# Fitting a helical minibinder to a FAS1-like dehydratase domain

The surface of this FAS1-like dehydratase domain-containing protein, from an unclassified Shimia, mixes greasy side chains with polar and charged ones. The chemical problem for a 63-residue binder is to bury nonpolar surface without stranding polar groups away from water. The structures described here are computed, and each effect on binding is a calculation rather than a measurement.

Target sequence: MGIFDRTTKGQVTPAIEVTLERGALQFFAETIGETDPIYLNPKAAQAAGHPDILAPATYAVVVGTLADQQARRAGQPDILARINGDLRVLLHGTESYTYHGPMYANDTVQVENEITDFTDAKGGALEIAHITTRILHPTRGLLVEASRSLIHRLPEEDSP

Starting binder: MDEELFEDILERAVEIFKKYKKKYGKPSSKEVLFAELLFLFSELGIFDEEFRRVMREVFKEFQ

Predicted complex (target, then binder):
């Protein structure tokens, strides 16, 4: 038997409000080697028609992580606690993104996580939690839907 | 942060990055690695300068 709490399948977490801080976006872009000024310089972004620096599309994963952090600080279980995830054996699996619109510095968004499924692989040696993160803007609607998997590598047991 | 714990986190972070780079290539491995380290640090309660220090060390491997 696996470690994940599979009774959580279908649960959607309460929305967590996250503000995209400009300094954090600049650090992210610098760290991943993004050099286009629209991600780094507010004036360059504004000259290009944006209200502030643009968040790269993959920043959606960071936004989801910040929401989990804020949930924990508010005394609520984050996604890992809800599914009974074990960080010591946890690996990230696949990710996919559906991008509906841009995110900018100083956007304040609502973040929801849905636990969509649990699956098994490698004859039960891996158990997989499937999670969809939705990032919603109050006036621009759904901006990003990020689907990801979290994997437990289970100890080898007797024959499955 | 405990020195032993920091070294464990850094070693795991480098291992995760190498695995993801081999499987997914660039640049998506940078973004995934960033998110994984942020996720890990959030779960361990590690913030601020230590987080930035680990990130700088790990991302030197992108040279």
């Amino acid at each position: 038997m696996g470690i994940f709490d599979r009774t959580t399948k279908g649960q959607v977490t309460p929305a967590i409000e996250v503000t995209l801080e400009r300094g954090a976006l600049q650090f992210f872009a610098e760290t991943i080697g993004e050099t286009d000024p629209i991600y780094l310089n507010p004036k360059a972004a504004q000259a290009a028609g944006h209200p502030d620096i643009l968040a790269p599309a993959t920043y959606a994963v960071v936004v989801g992580t910040l929401a989990d952090q804020q949930a924990r600080r508010a005394g609520q279980p984050d996604i890992l606690a809800r599914i009974n995830g074990d960080l010591r054996v946890l690996l990230h699996g696949t990710e996919s993104y559906t991008y509906h619109g841009p995110m900018y510095a100083n956007d304040t968004v609502q973040v929801e996580n849905e636990i969509t499924d649990f699956t098994d692989a490698k004859g039960g040696a891996l158990e997989i939690a499937h999670i969809t993160t939705r990032i919603l803007h109050p006036t621009r609607g759904l901006l990003v839907e990020a689907s990801r998997s979290l994997i437990h590598r289970l100890p080898e047991e007797d024959s499955p | 942060m405990d020195e032993e714990l920091f070294e464990d986190i850094l070693e795991r972070a480098v291992e995760i990055f190498k695995k993801y780079k081999k499987k997914y290539g660039k640049p998506s491995s940078k973004e995934v690695l960033f998110a994984e380290l942020l996720f890990l640090f959030s779960e361990l309660g590690i913030f601020d300068e230590e987080f930035r220090r680990v990130m700088r060390e790990v991302f030197k491997e992108f040279q």

The starting binder, our first running best, has no reliably modelled position on the target.

## Round 1: K30G/F34M/L38V

With K30G/F34M/L38V, the modelled interface deteriorates. All three mutations trim side chains on the binder's second helix, and glycine also tends to loosen a helix. Neither design docks convincingly, so there are no contacts to explain the result.

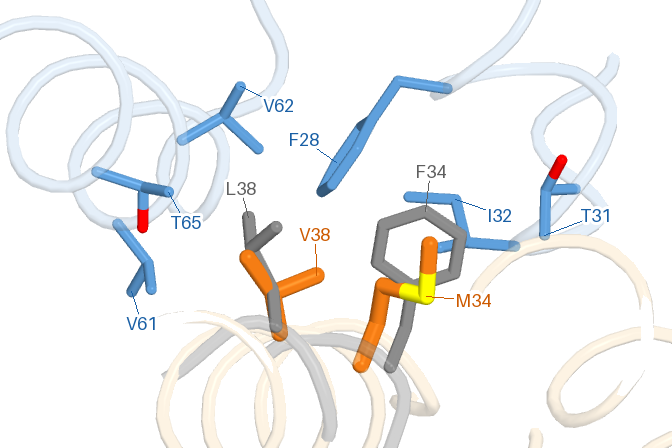
F34M and L38V near target Phe28, Val62 and Thr65, with the old binder laid onto the new pose, old side chains gray, new ones orange and target residues blue. Only one of the repeated predictions is pictured each time, with dashes for its possible hydrogen bonds; the text counts only contacts that most of the models share.

## Round 2: E31M/L40M/F59W

The modelled interface also deteriorates under E31M/L40M/F59W. The binder gains two flexible methionines and a larger ring on its third helix, but its placement stays too uncertain to interpret. The starting design remains the running best.

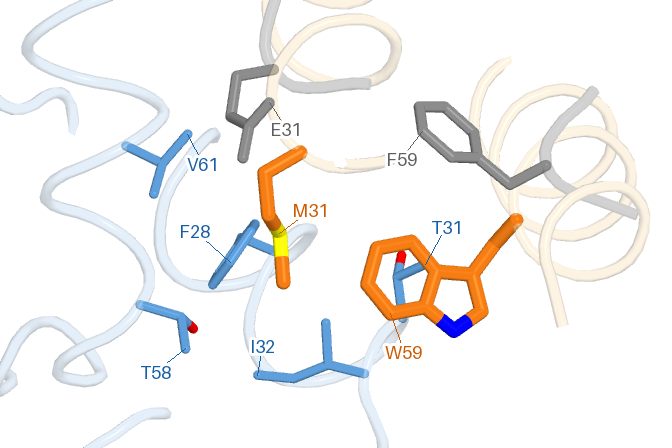
E31M and F59W near target Phe28, Thr31, Ile32 and Thr58, with the old binder laid onto the new pose.

## Round 3: I16Q/K18R/E31P/R56K

I16Q/K18R/E31P/R56K improves the modelled interface greatly and becomes the running best. A defined pose emerges, with binder Pro31 against target Phe28 and Thr58. Binder Lys56 lies on target Phe27 and forms a salt bridge with target Glu30, while the binder's Gln16 and Arg18 make no lasting contact. Replacing a carboxylate with a compact nonpolar ring plausibly suits the spot beside target Phe28, though the four mutations cannot be separated.

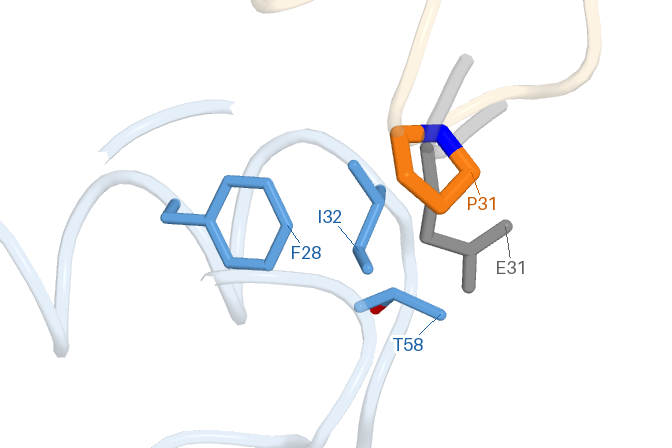
E31P beside target Phe28, Ile32 and Thr58.

## Round 4: Y24K/P31L/F34V/E43L

After Y24K/P31L/F34V/E43L, the modelled interface deteriorates sharply, and the pose is no longer trustworthy. In the running best, binder Phe34 nestles among target Phe27, Phe28, Thr31 and Val62, a space valine probably cannot fill. Binder Tyr24 touches target Val89 and Leu91, and binder Glu43 pairs with target Arg72. Losing any of these, or crowding binder position 31 with leucine, could be responsible.

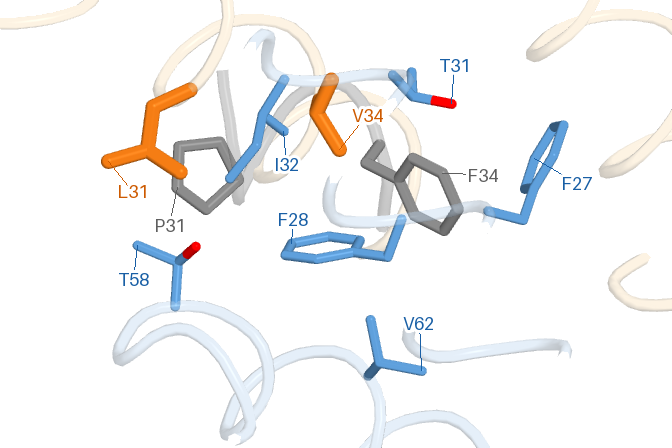
F34V and P31L among target Phe27, Phe28, Thr31, Thr58 and Val62.

## Round 5: Y20F/Y24S/P31Q/F39Y

Y20F/Y24S/P31Q/F39Y makes the modelled interface deteriorate badly. The binder shifts: its Tyr39 meets target Thr65 and Leu80 instead of Leu87, and its Gln31 reaches target Ile32 as well as Phe28 and Thr58. Binder Phe20 and Ser24 have no stable partners, and binder Ser29 loses its hydrogen bond to target Glu95. A longer, polar residue at position 31 may contribute, but the shift blurs individual effects.

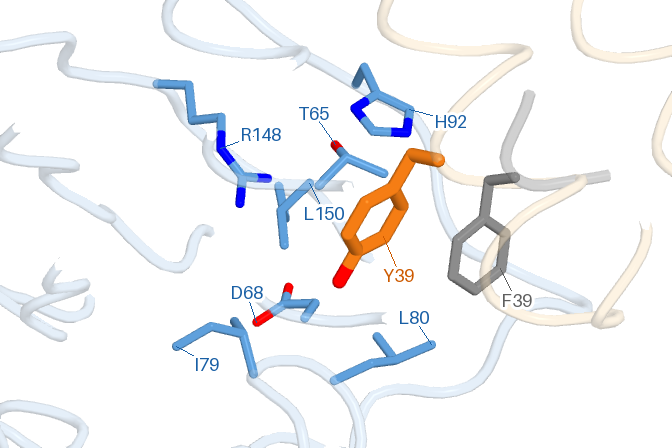
F39Y with target Thr65, Leu80 and His92.

## Round 6: R12F/S28M

For R12F/S28M, the modelled interface deteriorates markedly. Neither binder position holds a steady contact before or after, so local contacts do not explain it. Elsewhere, binder Ser42 gains hydrogen bonds to target Gln69 and Arg72, but the binder's third helix loses its links to target Gly23, Glu30 and Ile32.

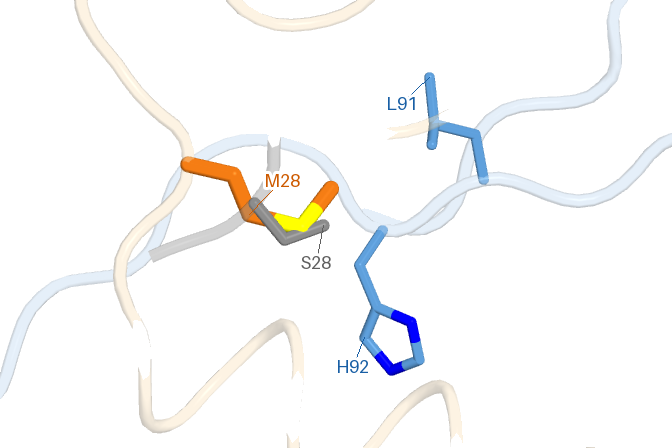
S28M near target Leu91 and His92.

## Round 7: I9L/S28M/F39Y

I9L/S28M/F39Y improves the modelled interface, and all three are carried forward. Binder Leu9 reaches target Leu87 and Arg88, and binder Met28 rests on target His92, where the old residues made no persistent contact. Binder Tyr39 keeps target Leu87 and adds Arg72. Binder Gln16 now hydrogen-bonds to the backbone of target His92, although the third helix gives up some contacts.

S28M and F39Y each appeared in a losing combination earlier, so their value seems to depend on their company. Together with I9L, they appear to broaden the footprint.

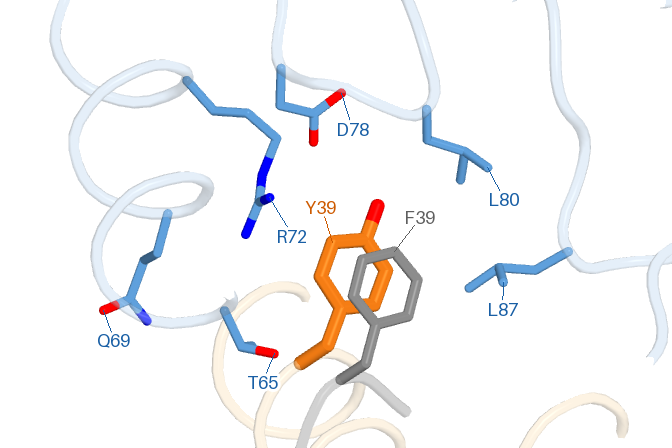
F39Y among target Gln69, Arg72, Leu80 and Leu87.

## Round 8: P31A/S42D

The modelled interface improves with P31A/S42D, giving a new running best. Binder Ser42 only leaned on target Gln69, whereas Asp42 hydrogen-bonds to it and forms salt bridges with target Arg72 and Arg73. A carboxylate is a natural partner for two neighbouring arginines.

Binder Ala31 keeps proline's contacts with target Phe28 and Thr58, and nearby, binder Ser29 and Lys30 gain hydrogen bonds to target Glu95 and the Ile32 backbone, respectively. Either mutation, or both, may account for the gain.

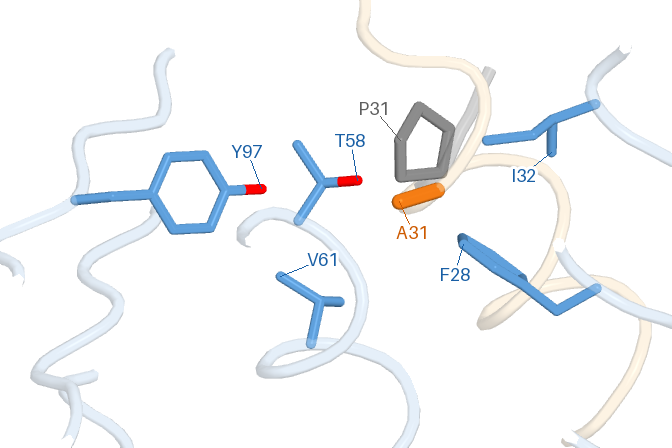
P31A facing target Phe28, Ile32 and Thr58.

## Round 9: R12K/F59Q

R12K/F59Q causes the modelled interface to deteriorate steeply. Binder Arg12 hydrogen-bonds to the backbone of target Leu87 and Arg88, but lysine, despite its equal charge, does not. Binder Gln59 finds the backbone of target Glu30 and Thr31, yet loses phenylalanine's contact with target Ile32. The binder's Leu5, Leu9 and Gln16 also lose contacts, suggesting that arginine's forked head helps hold the first helix down.

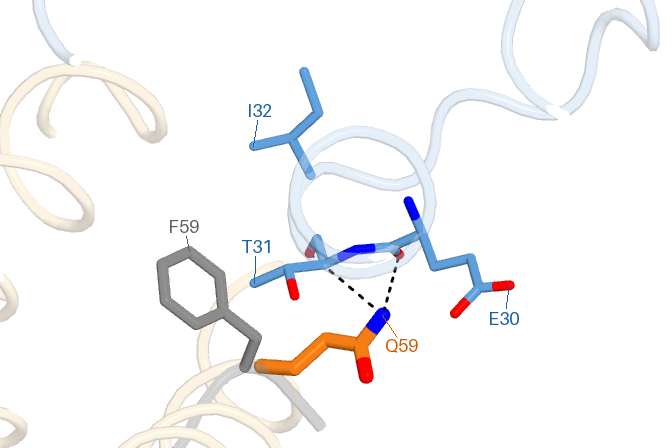
F59Q beside target Glu30, Thr31 and Ile32.

## Round 10: L9E/K23Y

Under L9E/K23Y, the modelled interface deteriorates severely, however sensible the charges look. Binder Glu9 forms a salt bridge with target Arg88, and binder Tyr23 removes a positive charge near target Arg153 while making no contact itself. However, binder position 9 lets go of target Leu87, and binder Leu5 and Glu43 lose target Arg88 and Arg72, respectively. The new ion pair probably cannot repay these losses.

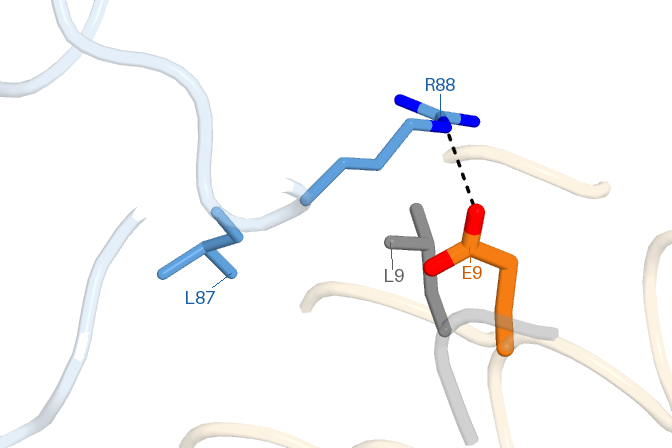
L9E next to target Leu87 and Arg88.

## Round 11: K30L/F34Y/V58I

K30L/F34Y/V58I leaves the modelled interface essentially unchanged, so the running best stands. Binder Tyr34 keeps all four of phenylalanine's target neighbours, suggesting room for a hydroxyl. Binder Leu30 still touches target Ile32 but cannot make lysine's hydrogen bond to its backbone, and binder position 58 stays out of contact. Gains and losses around target His92 to Tyr97 may roughly cancel.

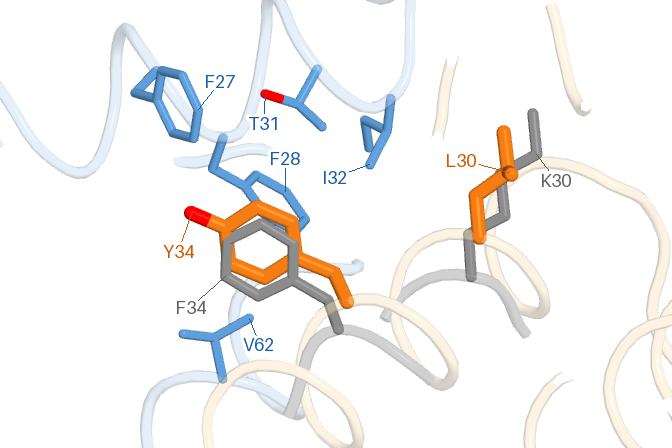
F34Y and K30L with target Phe27, Phe28, Thr31, Ile32 and Val62.

## Round 12: F34Y/F59L

With F34Y/F59L, the modelled interface deteriorates substantially. Binder Tyr34 again preserves its contacts, but binder Leu59 touches only target Thr31, where phenylalanine also covered Ile32. Binder contacts with target Val61, Gly93 and Glu95 slip too. Since F34Y was tolerated in the previous combination, suspicion falls on the missing ring at position 59.

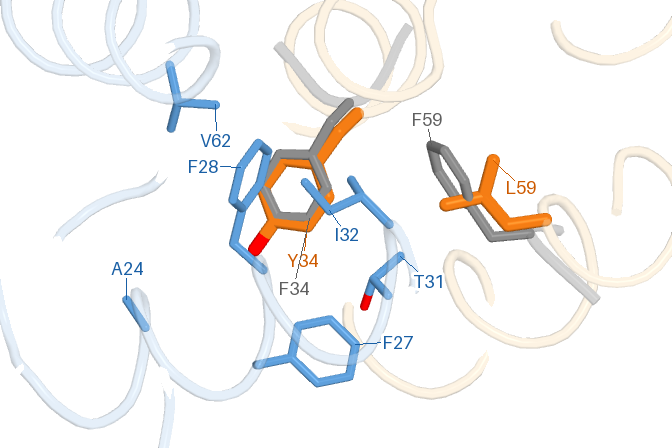
F34Y and F59L around target Phe27, Phe28, Thr31 and Ile32.

## Round 13: L5E/F59L

The modelled interface deteriorates heavily with L5E/F59L. Binder Glu5 converts a nonpolar contact with target Arg88 into a salt bridge, while binder Leu59 again misses target Ile32. Contacts with target Val61 and Glu95 are lost once more. The repetition strengthens the case against F59L, although L5E may share the blame.

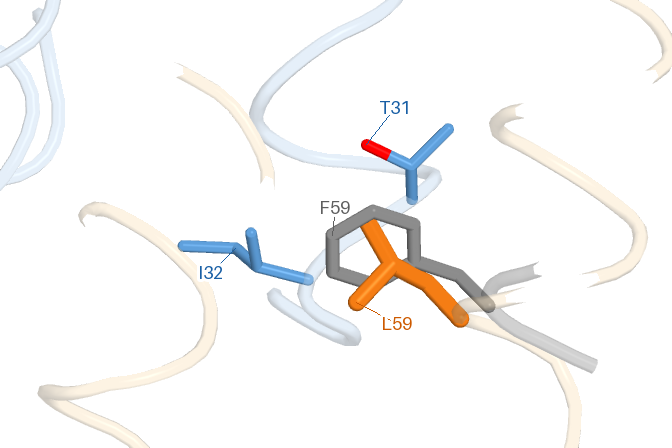
F59L beside target Thr31 and Ile32.

## Round 14: M28A/L38R

M28A/L38R makes the modelled interface deteriorate considerably. Binder Ala28 loses methionine's contact with target His92 and merely grazes target Thr58. Binder Leu38 sat against target Thr65 and Leu66; arginine keeps Thr65 and hydrogen-bonds to target Gln69, but abandons Leu66 and brings positive charge close to target Arg73. Lost packing and repulsion are both plausible causes.

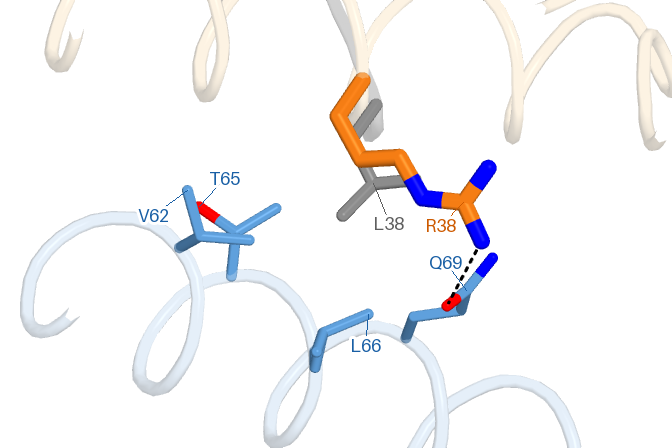
L38R among target Val62, Thr65, Leu66 and Gln69.

## Round 15: V32A/A35G/R52Q/Q63M

After V32A/A35G/R52Q/Q63M, the modelled interface deteriorates. Binder Val32 fits against target Val61 and His92, and binder Ala35 against target Val61 and Val62; their smaller replacements only skim the surface, probably leaving gaps. Binder Gln52 retains target Phe27, but binder Met63 cannot make glutamine's hydrogen bonds to the backbone of target Thr31 and Gly33.

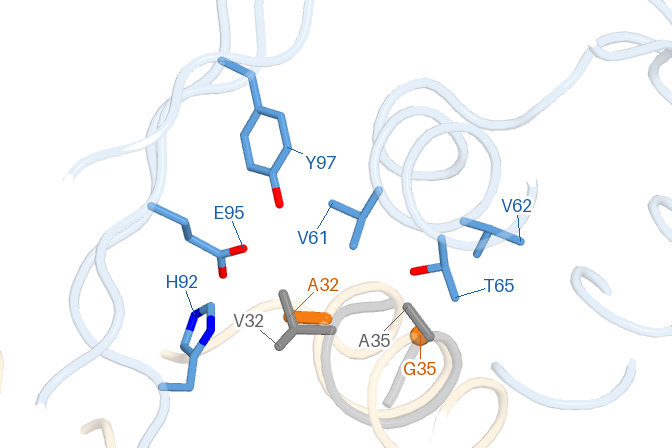
V32A and A35G opposite target Val61, Val62, Thr65 and His92.

## Round 16: L9K/Y20T/A31T

L9K/Y20T/A31T brings a large deterioration in the modelled interface. Binder Lys9 leaves target Leu87, and binder Thr20 loses tyrosine's hydrogen bond to the backbone of target Gly93. The first helix sheds further contacts, although its Lys23 finds new ones. Binder Thr31 keeps alanine's partners and adds a hydrogen bond to target Thr58, so the visible damage lies mainly along the first helix.

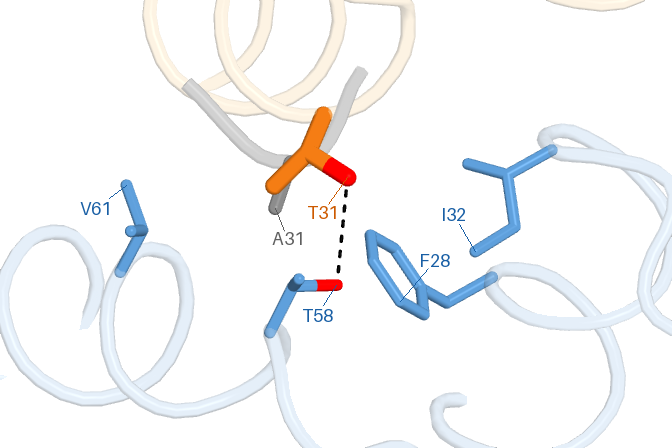
A31T against target Phe28, Ile32, Thr58 and Val61.

## Round 17: R12M/A35G/E36S/R52K

The modelled interface deteriorates sharply under R12M/A35G/E36S/R52K. Binder Met12 touches target Arg88 but cannot supply arginine's hydrogen bonds to the target backbone, and binder Gly35 again gives up target Val61 and Val62. Those losses presumably outweigh a new hydrogen bond from binder Ser36 to target His92. Binder Lys52 stays on target Phe27.

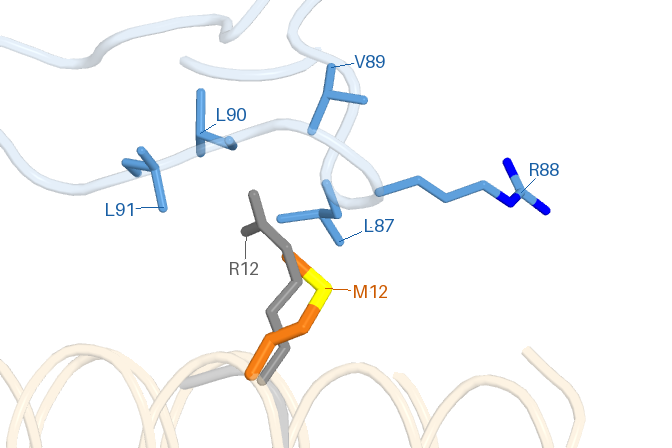
R12M alongside target Leu87, Arg88 and Val89.

## Round 18: R12M/M28H/F34Q/E43W

With R12M/M28H/F34Q/E43W, the modelled interface deteriorates drastically, and the binder can no longer be placed with confidence. The mutations remove its hydrogen-bond donor to the backbone of target Leu87 and Arg88, alter its contact with target His92, and eliminate an acid paired with target Arg72. They also swap the ring beside target Phe27 and Phe28 for a polar amide. No single cause can be isolated.

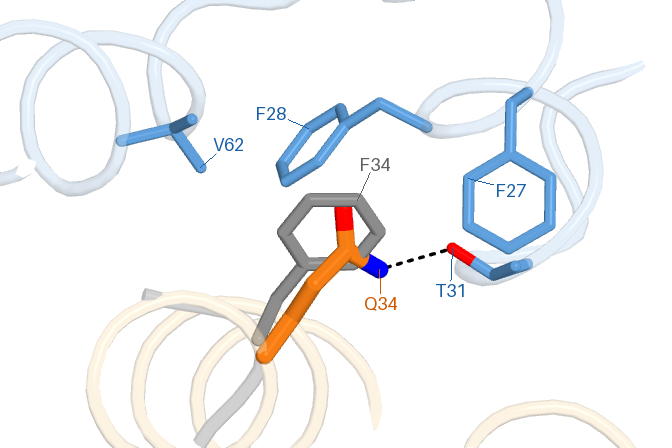
F34Q among target Phe27, Phe28, Thr31 and Val62.

## The resulting design

The best design overall is the one from round 8, carrying I9L/I16Q/K18R/S28M/E31A/F39Y/S42D/R56K relative to the start. Its modelled interface is confident and greatly improved.

Final binder: MDEELFEDLLERAVEQFRKYKKKYGKPMSKAVLFAELLYLFDELGIFDEEFRRVMKEVFKEFQ

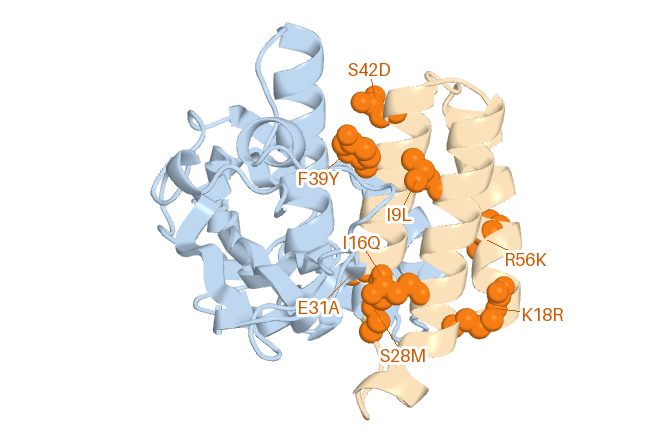
The whole final complex, with the target pale blue, the binder pale orange and side chains that differ from the start as orange spheres.

## What this target wants

Because mutations always came in groups, these preferences are inferences. The predictions favor a nonpolar face on the binder's second helix. Binder position 34 suits phenylalanine or tyrosine, set among target Phe27, Phe28, Thr31 and Val62. Position 31 suits compact alanine or proline, while the binder's Val32, Ala35 and Leu38 cover target Val61, Val62, Thr65 and Leu66. Farther along, binder Tyr39 bridges target Arg72, Leu80 and Leu87, and acids at binder positions 42 and 43 complement target Arg72, with Asp42 also reaching Arg73.

On one flank, the predictions favor binder Leu5 and Leu9 against target Arg88 and Leu87, with the binder's Arg12, Gln16 and Tyr20 hydrogen-bonding to the target backbone between Leu87 and Gly93, and binder Met28 on target His92. On the other, the third helix covers target Phe27, binder Phe59 spans target Thr31 and Ile32, and binder Gln63 hydrogen-bonds to the neighbouring backbone.

The predictions disfavor combinations that replace binder Arg12 or Phe59, remove the aromatic ring at position 34, put longer side chains at 31, shrink 32 or 35, or place a positive charge at 38. They also argue against trading the binder's leucines for salt bridges to target Arg88.